The target is a SAM domain-containing protein from the water flea Daphnia, and the sequence shown may be only one domain of it. The binding site is a mostly helical surface, bordered by loops, where lysines and arginines lie among aromatic and polar side chains.

Target sequence: MPSITKEMNTSGDNLNPAKPKPKATRPKPVYLWTTYDVQKWFRRHCSDFYTVYSDKMIQNGICGRALLRMNDISLERLGIQNAEHREEIWRQITKLRLKADILEMKDMEIRCKLNQEYKA

The binder is a nanobody with this starting sequence: EVQLQASGGGLVQPGGSLRLSCAASGITVSSYIMSWYRQAPGKQREVVATIKSSGSAGYQDSVEGRFTISRDMAKNTVYLQMNSLKPEDTAVYFCNADDGDIDGPDYWGQGTQVTVSS

Computed backbone of the complex, before any changes:
């Protein structure tokens, strides 16, 4: 337990609050990813395949929404003929889909709390 | 401040050779995924070659066997040796540095024009 980390609520200076600097931008949801965002992901997470298959994804306009729907069959139709390559790429897509699902579940929790507040 | 300066482009005849250079400052090229991209008029930017921090290189099918990506650690510079150039290789070439973090930034150099024409 991090008992030495005491978050000081020193915002008691409400008369002259300094605007907080943005700490970190929330990651862009995958369903909003452009084809460029998908290329960045592919380069970072499928680096062994990036130079070989990047053009196939570009030519087919694979955005985040399309990426999240990919499976072995759609990867083959995209032109990725090597089954071992498809399996590894699909594994990485599956990881990405799980992260996207977790973010969506968090958004649902926020909406549920706001709806309960609204019924008051 | 990270800066990538690409140079070495020019006009060359089909079958000729060029060597592009990407001099980096603010990063160490051996710690990054370094890539060359190109963009032809009316087309989307596409990756041509990558070199991982390990030194392992990858190439687009259309350039494999003709292009070679390399690095010089002492000069902190990445090269693209382009041989057997074809008119289809005509494009603006860009270098890119990516530290590999999923949420981290990547960095782009200014382009250098390569024109393959008789």
């Amino acid at each position: 337990m991090p008992s030495i980390t005491k978050e000081m609520n020193t915002s008691g200076d409400n008369l002259n609050p300094a605007k907080p600097k943005p700490k970190a931008t929330r990651p862009k949801p995958v369903y909003l990813w452009t084809t460029y965002d998908v290329q960045k992901w592919f380069r970072r997470h499928c680096s062994d395949f990036y130079t070989v298959y990047s053009d196939k994804m570009i030519q087919n306009g694979i955005c985040g929404r399309a990426l999240l729907r990919m499976n072995d069959i759609s990867l083959e139709r995209l032109g990725i003929q090597n089954a071992e390559h498809r399996e590894e790429i699909w594994r990485q897509i599956t990881k990405l889909r799980l992260k996207a699902d977790i973010l969506e579940m968090k958004d649902m929790e926020i909406r549920c709390k706001l709806n309960q507040e609204y019924k008051a | 401040e990270v800066q990538l300066q690409a140079s070495g482009g020019g006009l060359v005849q089909p079958g000729g050779s060029l060597r592009l250079s990407c001099a980096a400052s603010g990063i160490t090229v051996s710690s990054y995924i370094m890539s060359w991209y190109r963009q032809a008029p009316g087309k989307q930017r596409e990756v041509v070659a990558t070199i991982k921090s390990s030194g392992s290189a990858g190439y687009q099918d259309s350039v494999e066997g003709r292009f070679t990506i390399s690095r010089d650690m002492a000069k902190n510079t990445v090269y693209l040796q382009m041989n057997s150039l074809k008119p289809e290789d005509t494009a603006v070439y860009f270098c890119n540095a990516d530290d590999g973090d999923i949420d981290g930034p990547d960095y782009w150099g200014q382009g250098t024009q390569v024109t393959v024409s008789s």

All complexes here are computer models, and the outcomes drawn from them are predicted rather than measured. Residues are numbered sequentially along each chain, not by an antibody scheme.

At the start, the binder's CDR3 loop faces the basic part of the site, with D98 and D106 forming salt bridges among target K40, R43 and R44. In CDR2, binder K52 pairs with target D48. The framework contributes too: binder Y37 and V47 rest against target Y50, and binder W108 against target Y36. Each variant is made from, and compared with, the best design so far, called the baseline.

## Variant 1

T28S+G58A+D103G ranks higher than the starting design. In CDR2, G58 only grazes target T51, whereas A58, with its added methyl group, sits against target S47 and D48. Binder position 28 in CDR1 has no lasting contact before or after, and position 103 in CDR3 touches only lightly either way.

The binder shifts, bringing its I33 against target R43, its D61 against target V52 and its D98 into a salt bridge with target K40. Among the losses is the bridge from binder K52 to target D48. The alanine plausibly helps, but no mutation can be credited alone. All three enter the baseline.

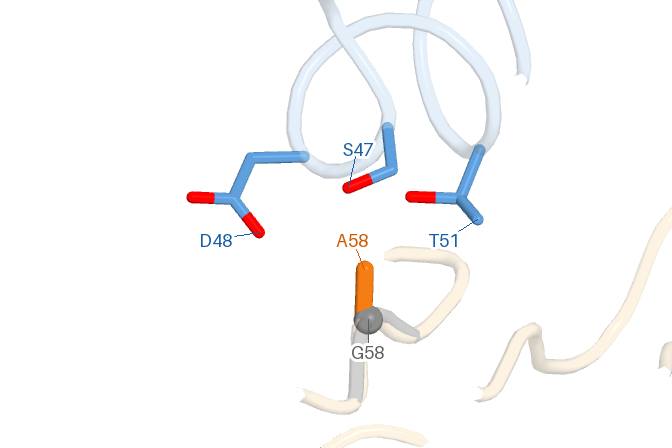
G58A near target S47, D48 and T51, with the old binder laid onto the new pose (old side chain gray, new orange, target residues blue). Throughout, dashed lines are the polar contacts of just the one model drawn; the discussion ignores those that don't recur across predictions.

## Variant 2

With D106E, predicted affinity rises. In CDR3, D106 hydrogen-bonds to target Y36 and forms salt bridges with target K40 and R43. Glutamate carries the same charge on a chain one methylene longer: it keeps a hydrogen bond to Y36 and the R43 bridge, gives up K40, and now lies against the tyrosine.

As the pose adjusts, binder D101 pairs with target R44, and binder I102 trades target K40 and W41 for K28. The extra reach seems to let the loop settle more comfortably, and E106 is carried forward.

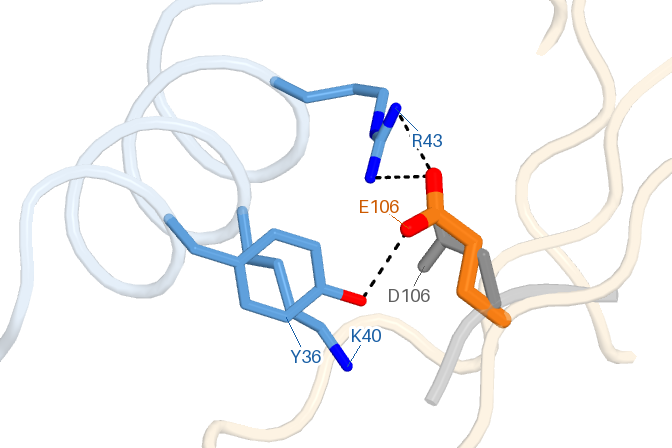
D106E with target Y36, K40 and R43.

## Variant 3

I33L+Y59W+I102P is strongly disfavored by the calculation. In the baseline, I33 of CDR1 leans on target R43 and R44, the backbone of Y59 in CDR2 bonds to target T51, and I102 of CDR3 nestles among target K28, W33 and D37. The variant cannot be placed reliably, so its contacts are unknown. Proline removes a backbone NH and may distort CDR3, though the other mutations could also be responsible.

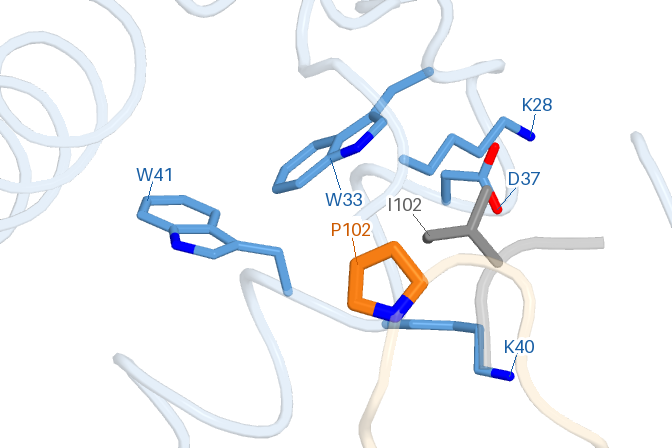
I102P among target K28, W33, D37, K40 and W41.

## Variant 4

T50H+Y59H ranks far below the baseline. Binder T50, in CDR2, only brushes target Y50 and T51. The larger histidine presses against both and against target S47, whose backbone it hydrogen-bonds. Binder H59 keeps the backbone bond to target T51.

However, the binder moves, and its A58, G100 and E106 lose contacts with target S47, R44 and Y36 respectively. The new local contacts may come at the expense of the wider fit.

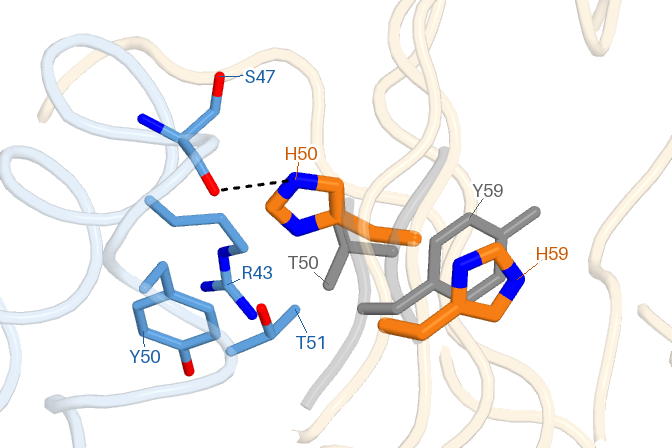
T50H+Y59H beside target R43, S47, Y50 and T51.

## Variant 5

For S31E+Y32L, predicted affinity falls. Neither CDR1 position holds a persistent contact with the target, before or after. Even so, the pose shifts, separating binder A58 from target S47 and breaking the backbone bond from binder G100 to target R44. The effect is probably indirect, perhaps through the shape of CDR1.

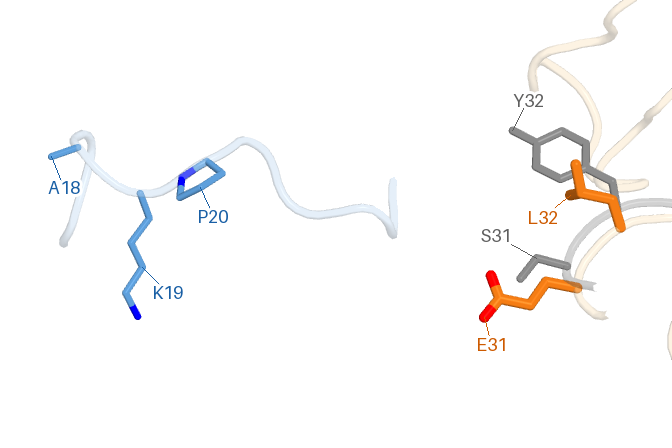
S31E+Y32L with target A18, K19 and P20.

## Variant 6

A58R+G100E is computed to be unfavorable. Where binder A58 fits against target S47 and D48, the long arginine only skims S47, and the binder adopts a different pose. In CDR3, E100 retains the backbone bond that glycine makes to target R44. Both mutations put large, charged side chains in place of very small residues, and their effects cannot be separated here.

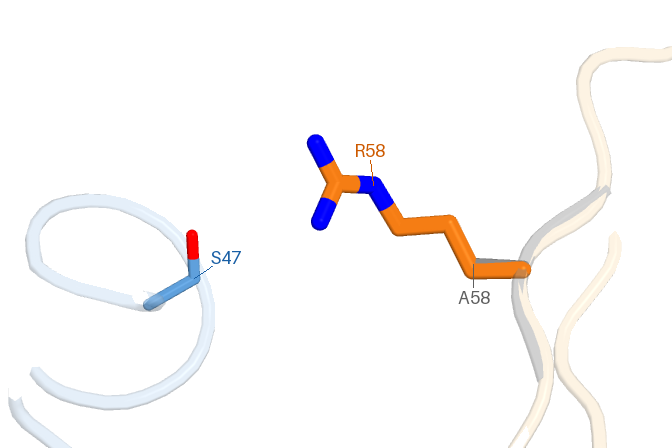
A58R near target S47, with the old binder laid onto the new pose.

## Variant 7

D98R sends predicted affinity sharply down. Binder D98 forms salt bridges with target K40 and R43, and the arginine variant yields no dependable pose. The likely reason is electrostatic: reversing the charge removes those attractions and puts a bulky cation beside an already positive patch.

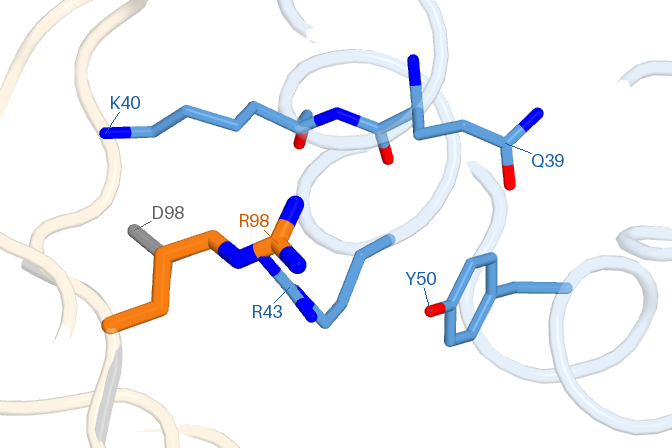
D98R overlaid on the earlier pose, with target Q39, K40, R43 and Y50.

## Variant 8

Y32V ranks much lower than the baseline. Binder Y32 has no stable contact with the target, yet with valine the binder's placement becomes uncertain. The contacts do not explain this. Since variant 5 also replaces this tyrosine, one possibility is that its ring supports the binder's own loops.

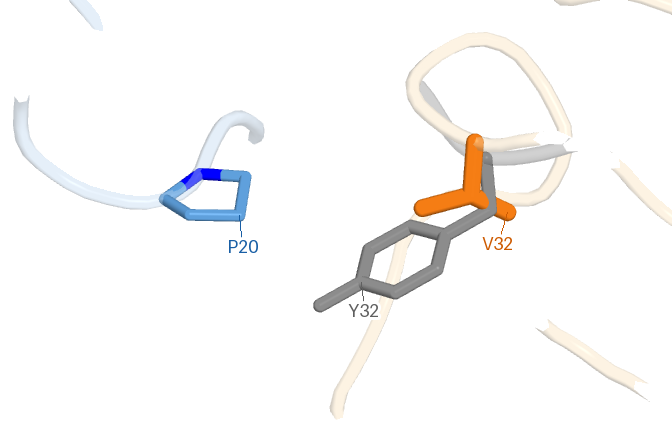
Y32V overlaid on the earlier pose, with target P20.

## Variant 9

The calculation heavily disfavors K52H+G103T. Binder K52 lies against target S47, and binder G103 lightly touches target D37 and K40. No trustworthy complex emerges for the variant. A rigid ring may fit poorly where the flexible lysine lies, or a branched threonine may disturb CDR3.

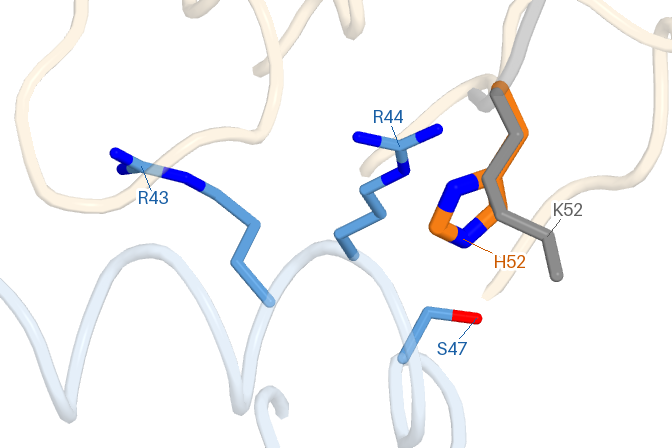
K52H overlaid on the earlier pose, near target R43, R44 and S47.

## Variant 10

S31G+S35R is computed to be highly unfavorable. In CDR1, S31 has no sustained target contact and S35 just reaches target R43. The variant has no reliable pose to inspect, but an arginine at binder position 35 could both crowd and repel R43. Added flexibility from the glycine may also matter.

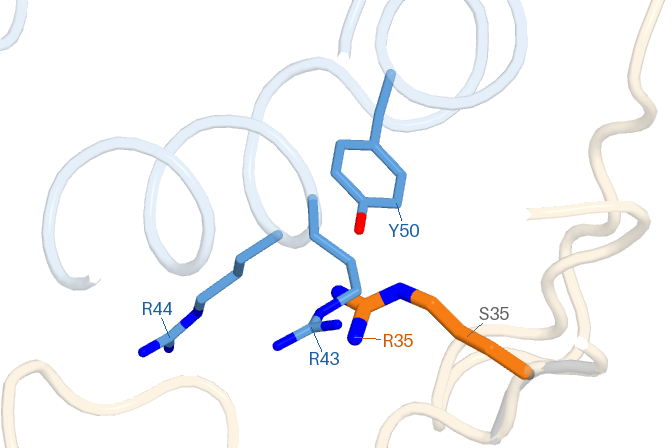
S35R overlaid on the earlier pose, near target R43, R44 and Y50.

## Variant 11

With P105I, predicted affinity falls steeply. This CDR3 proline makes only glancing contact with target K40, and isoleucine, in a shifted pose, does no more than graze target K21 and K40. So small a change in contacts hardly explains the loss. Proline restricts its own backbone, so it may be holding the loop in a useful shape.

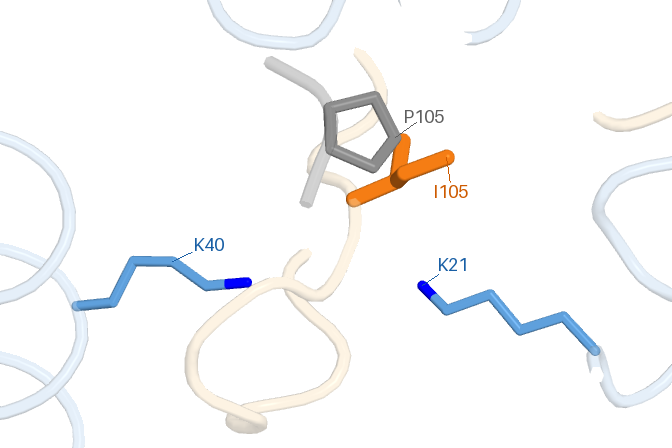
P105I with target K21 and K40.

## Variant 12

Y59Q+I102R ranks far lower. Binder Y59 bonds to target T51 through its backbone, which glutamine could in principle also do. Binder I102 offers a compact hydrophobic surface to target K28, W33 and D37, whereas arginine would bring length and positive charge close to K28. That mismatch is only a guess, because the mutations come together and the variant's pose is unresolved.

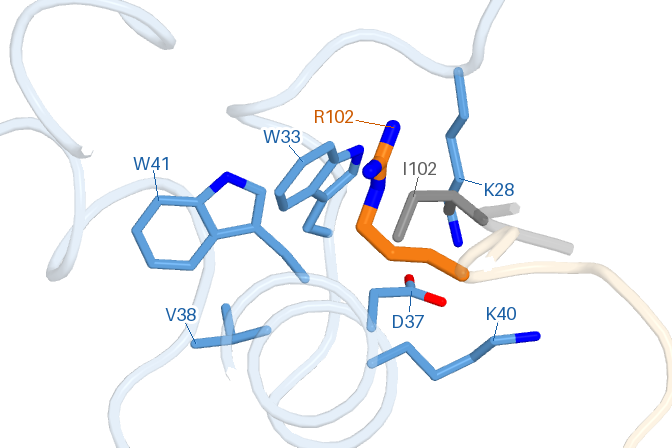
I102R overlaid on the earlier pose, among target K28, W33, D37, K40 and W41.

## Variant 13

I33D+G100A+D101Q causes a large drop in predicted affinity. All three original residues engage target R44: binder I33 by packing, G100 through its backbone and D101 by a salt bridge. The mutations remove a hydrophobic side chain, restrict a glycine backbone and neutralize the bridging charge. Any of these could be why the model finds no convincing placement.

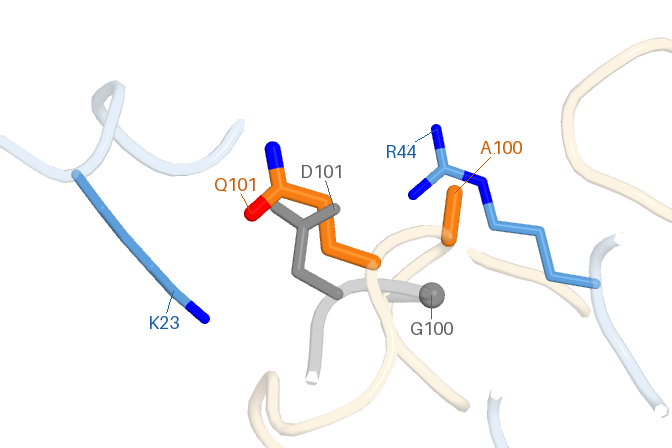
G100A+D101Q overlaid on the earlier pose, with target K23 and R44.

## Variant 14

K52Q+G103P is favored by the calculation. Binder K52 simply rests on target S47, while Q52 hydrogen-bonds to the backbone of target R43 and removes a positive charge near the basic patch. Binder P103 lies against target K28, replacing glycine's faint contacts with target D37 and K40.

In the shifted pose, binder I102 gains a backbone-to-backbone hydrogen bond with target K28 and again meets target K40 and W41. Proline may fix a productive turn in a way the threonine of variant 9 cannot, although neither mutation is tested alone. Both join the baseline.

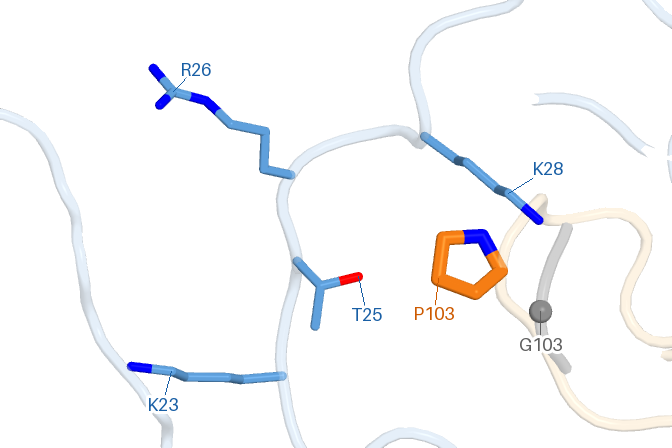
G103P with target K23, T25, R26 and K28.

## Variant 15

G100E ranks far below the new baseline. Binder G100 bonds to target R44 through its backbone, and with glutamate the complex is no longer modeled with confidence. An acid near an arginine looks attractive, but this position may need glycine's small size or backbone freedom. The same mutation accompanies a milder loss in variant 6, so its cost may depend on the surrounding sequence.

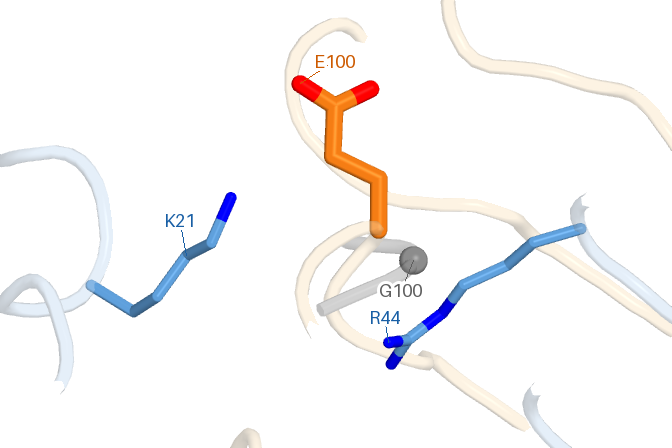
G100E with target K21 and R44.

## Variant 16

For S35R+A57N+G104D, the computed result is very unfavorable. Binder S35 and A57 only brush target R43 and D48 respectively, while the backbone of binder G104 bonds to target K40. The variant's contacts cannot be read reliably. S35R, shared with variant 10, is again a suspect, but so is the loss of a CDR3 glycine.

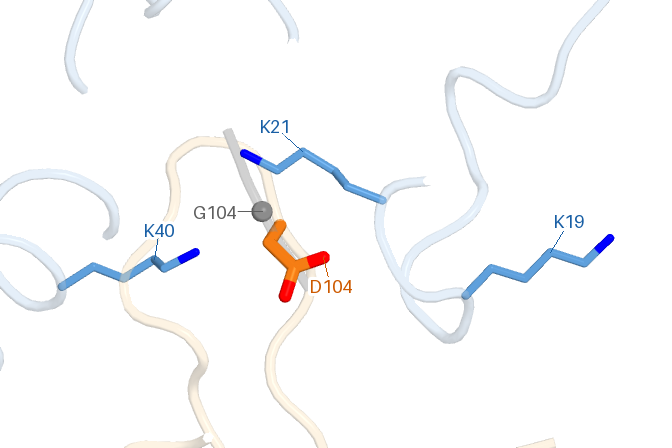
G104D overlaid on the earlier pose, with target K19, K21 and K40.

## Variant 17

A58E lowers predicted affinity greatly. The binder's alanine sits snugly against target S47 and D48, and glutamate leaves no well-defined pose. Repulsion from D48 may contribute. Arginine also loses the close fit in variant 6, however, which suggests that size matters as well as charge.

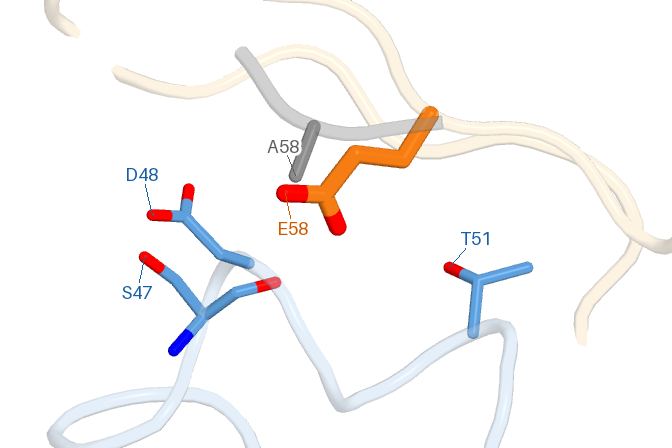
A58E beside target S47, D48 and T51.

## Variant 18

I33D+A58N+I102P is strongly disfavored in the calculation. It alters nonpolar binder residues in every CDR: I33 against target R43 and R44, A58 against target S47 and D48, and I102 among target K28, W33, D37, K40 and W41. Proline could also disrupt the backbone bond to K28. With no credible pose for the variant, the loss cannot be apportioned.

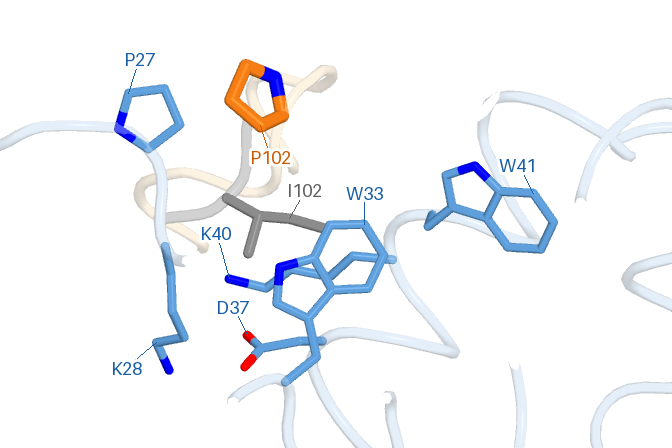
I102P with target P27, K28, W33, D37, K40 and W41.

## Variant 19

Y59K+D98T ranks much lower than the baseline. Binder K59 preserves the backbone bond to target T51, but neutral T98 scarcely reaches target K40 and R43, where aspartate forms salt bridges. The pose shifts, and a new hydrogen bond from binder N96 to target R43 does not make up the difference. Together with variant 7, this points to a need for negative charge at position 98, though the added lysine may also cost something.

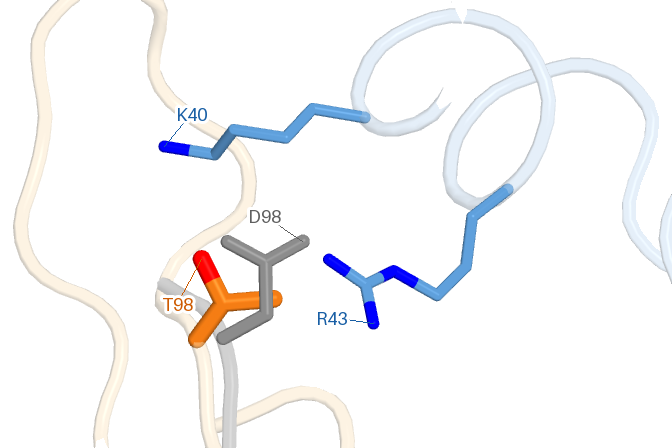
D98T with target K40 and R43.

## The best design

Variant 14 is the best overall, carrying T28S+K52Q+G58A+D103P+D106E relative to the start, with position 103 reaching proline by way of glycine. It ranks far higher than the starting design, and its interface is predicted with confidence.

Final sequence: EVQLQASGGGLVQPGGSLRLSCAASGISVSSYIMSWYRQAPGKQREVVATIQSSGSAAYQDSVEGRFTISRDMAKNTVYLQMNSLKPEDTAVYFCNADDGDIPGPEYWGQGTQVTVSS

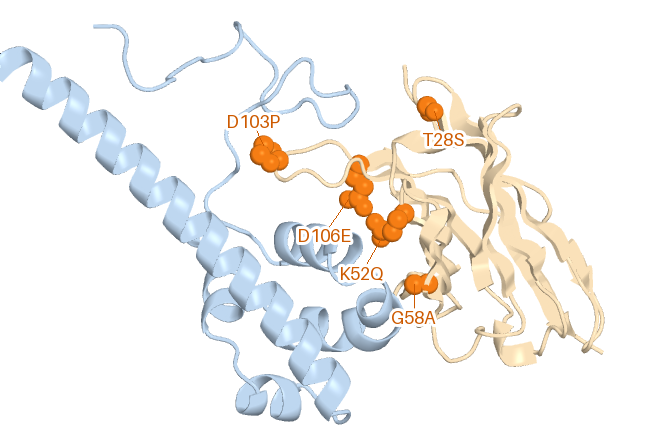
The whole final complex, with the target pale blue, the binder pale orange and side chains that differ from the start as orange spheres.

## What this target wants from a binder

The predictions favor an acidic CDR3 facing the target's basic helix. Binder D98 bridges target K40 and R43, binder D99 pairs with K40, and binder D101 with target R44. At binder position 106, glutamate is preferred to aspartate, reaching R43 while lying against target Y36. Positions 98 and 106 have direct support from single mutations.

Around these charges, the favored design uses closely fitting nonpolar side chains: binder I33 against the target's arginines, a small A58 against target S47 and D48, and I102 beside target K28, W33 and W41. Binder Q52 and P103 are favored as a pair. Framework Y37 and V47 meet the area around target Y50, though neither is tested by mutation.

The calculations argue against arginine facing the basic patch, bulky residues at binder position 58 and, less certainly, a larger side chain at binder position 50. They also favor keeping binder Y32, G100 and P105, probably for loop shape. Negative charge is therefore expected to help only where it fits, and a side chain that makes little contact with the target is not necessarily free to change.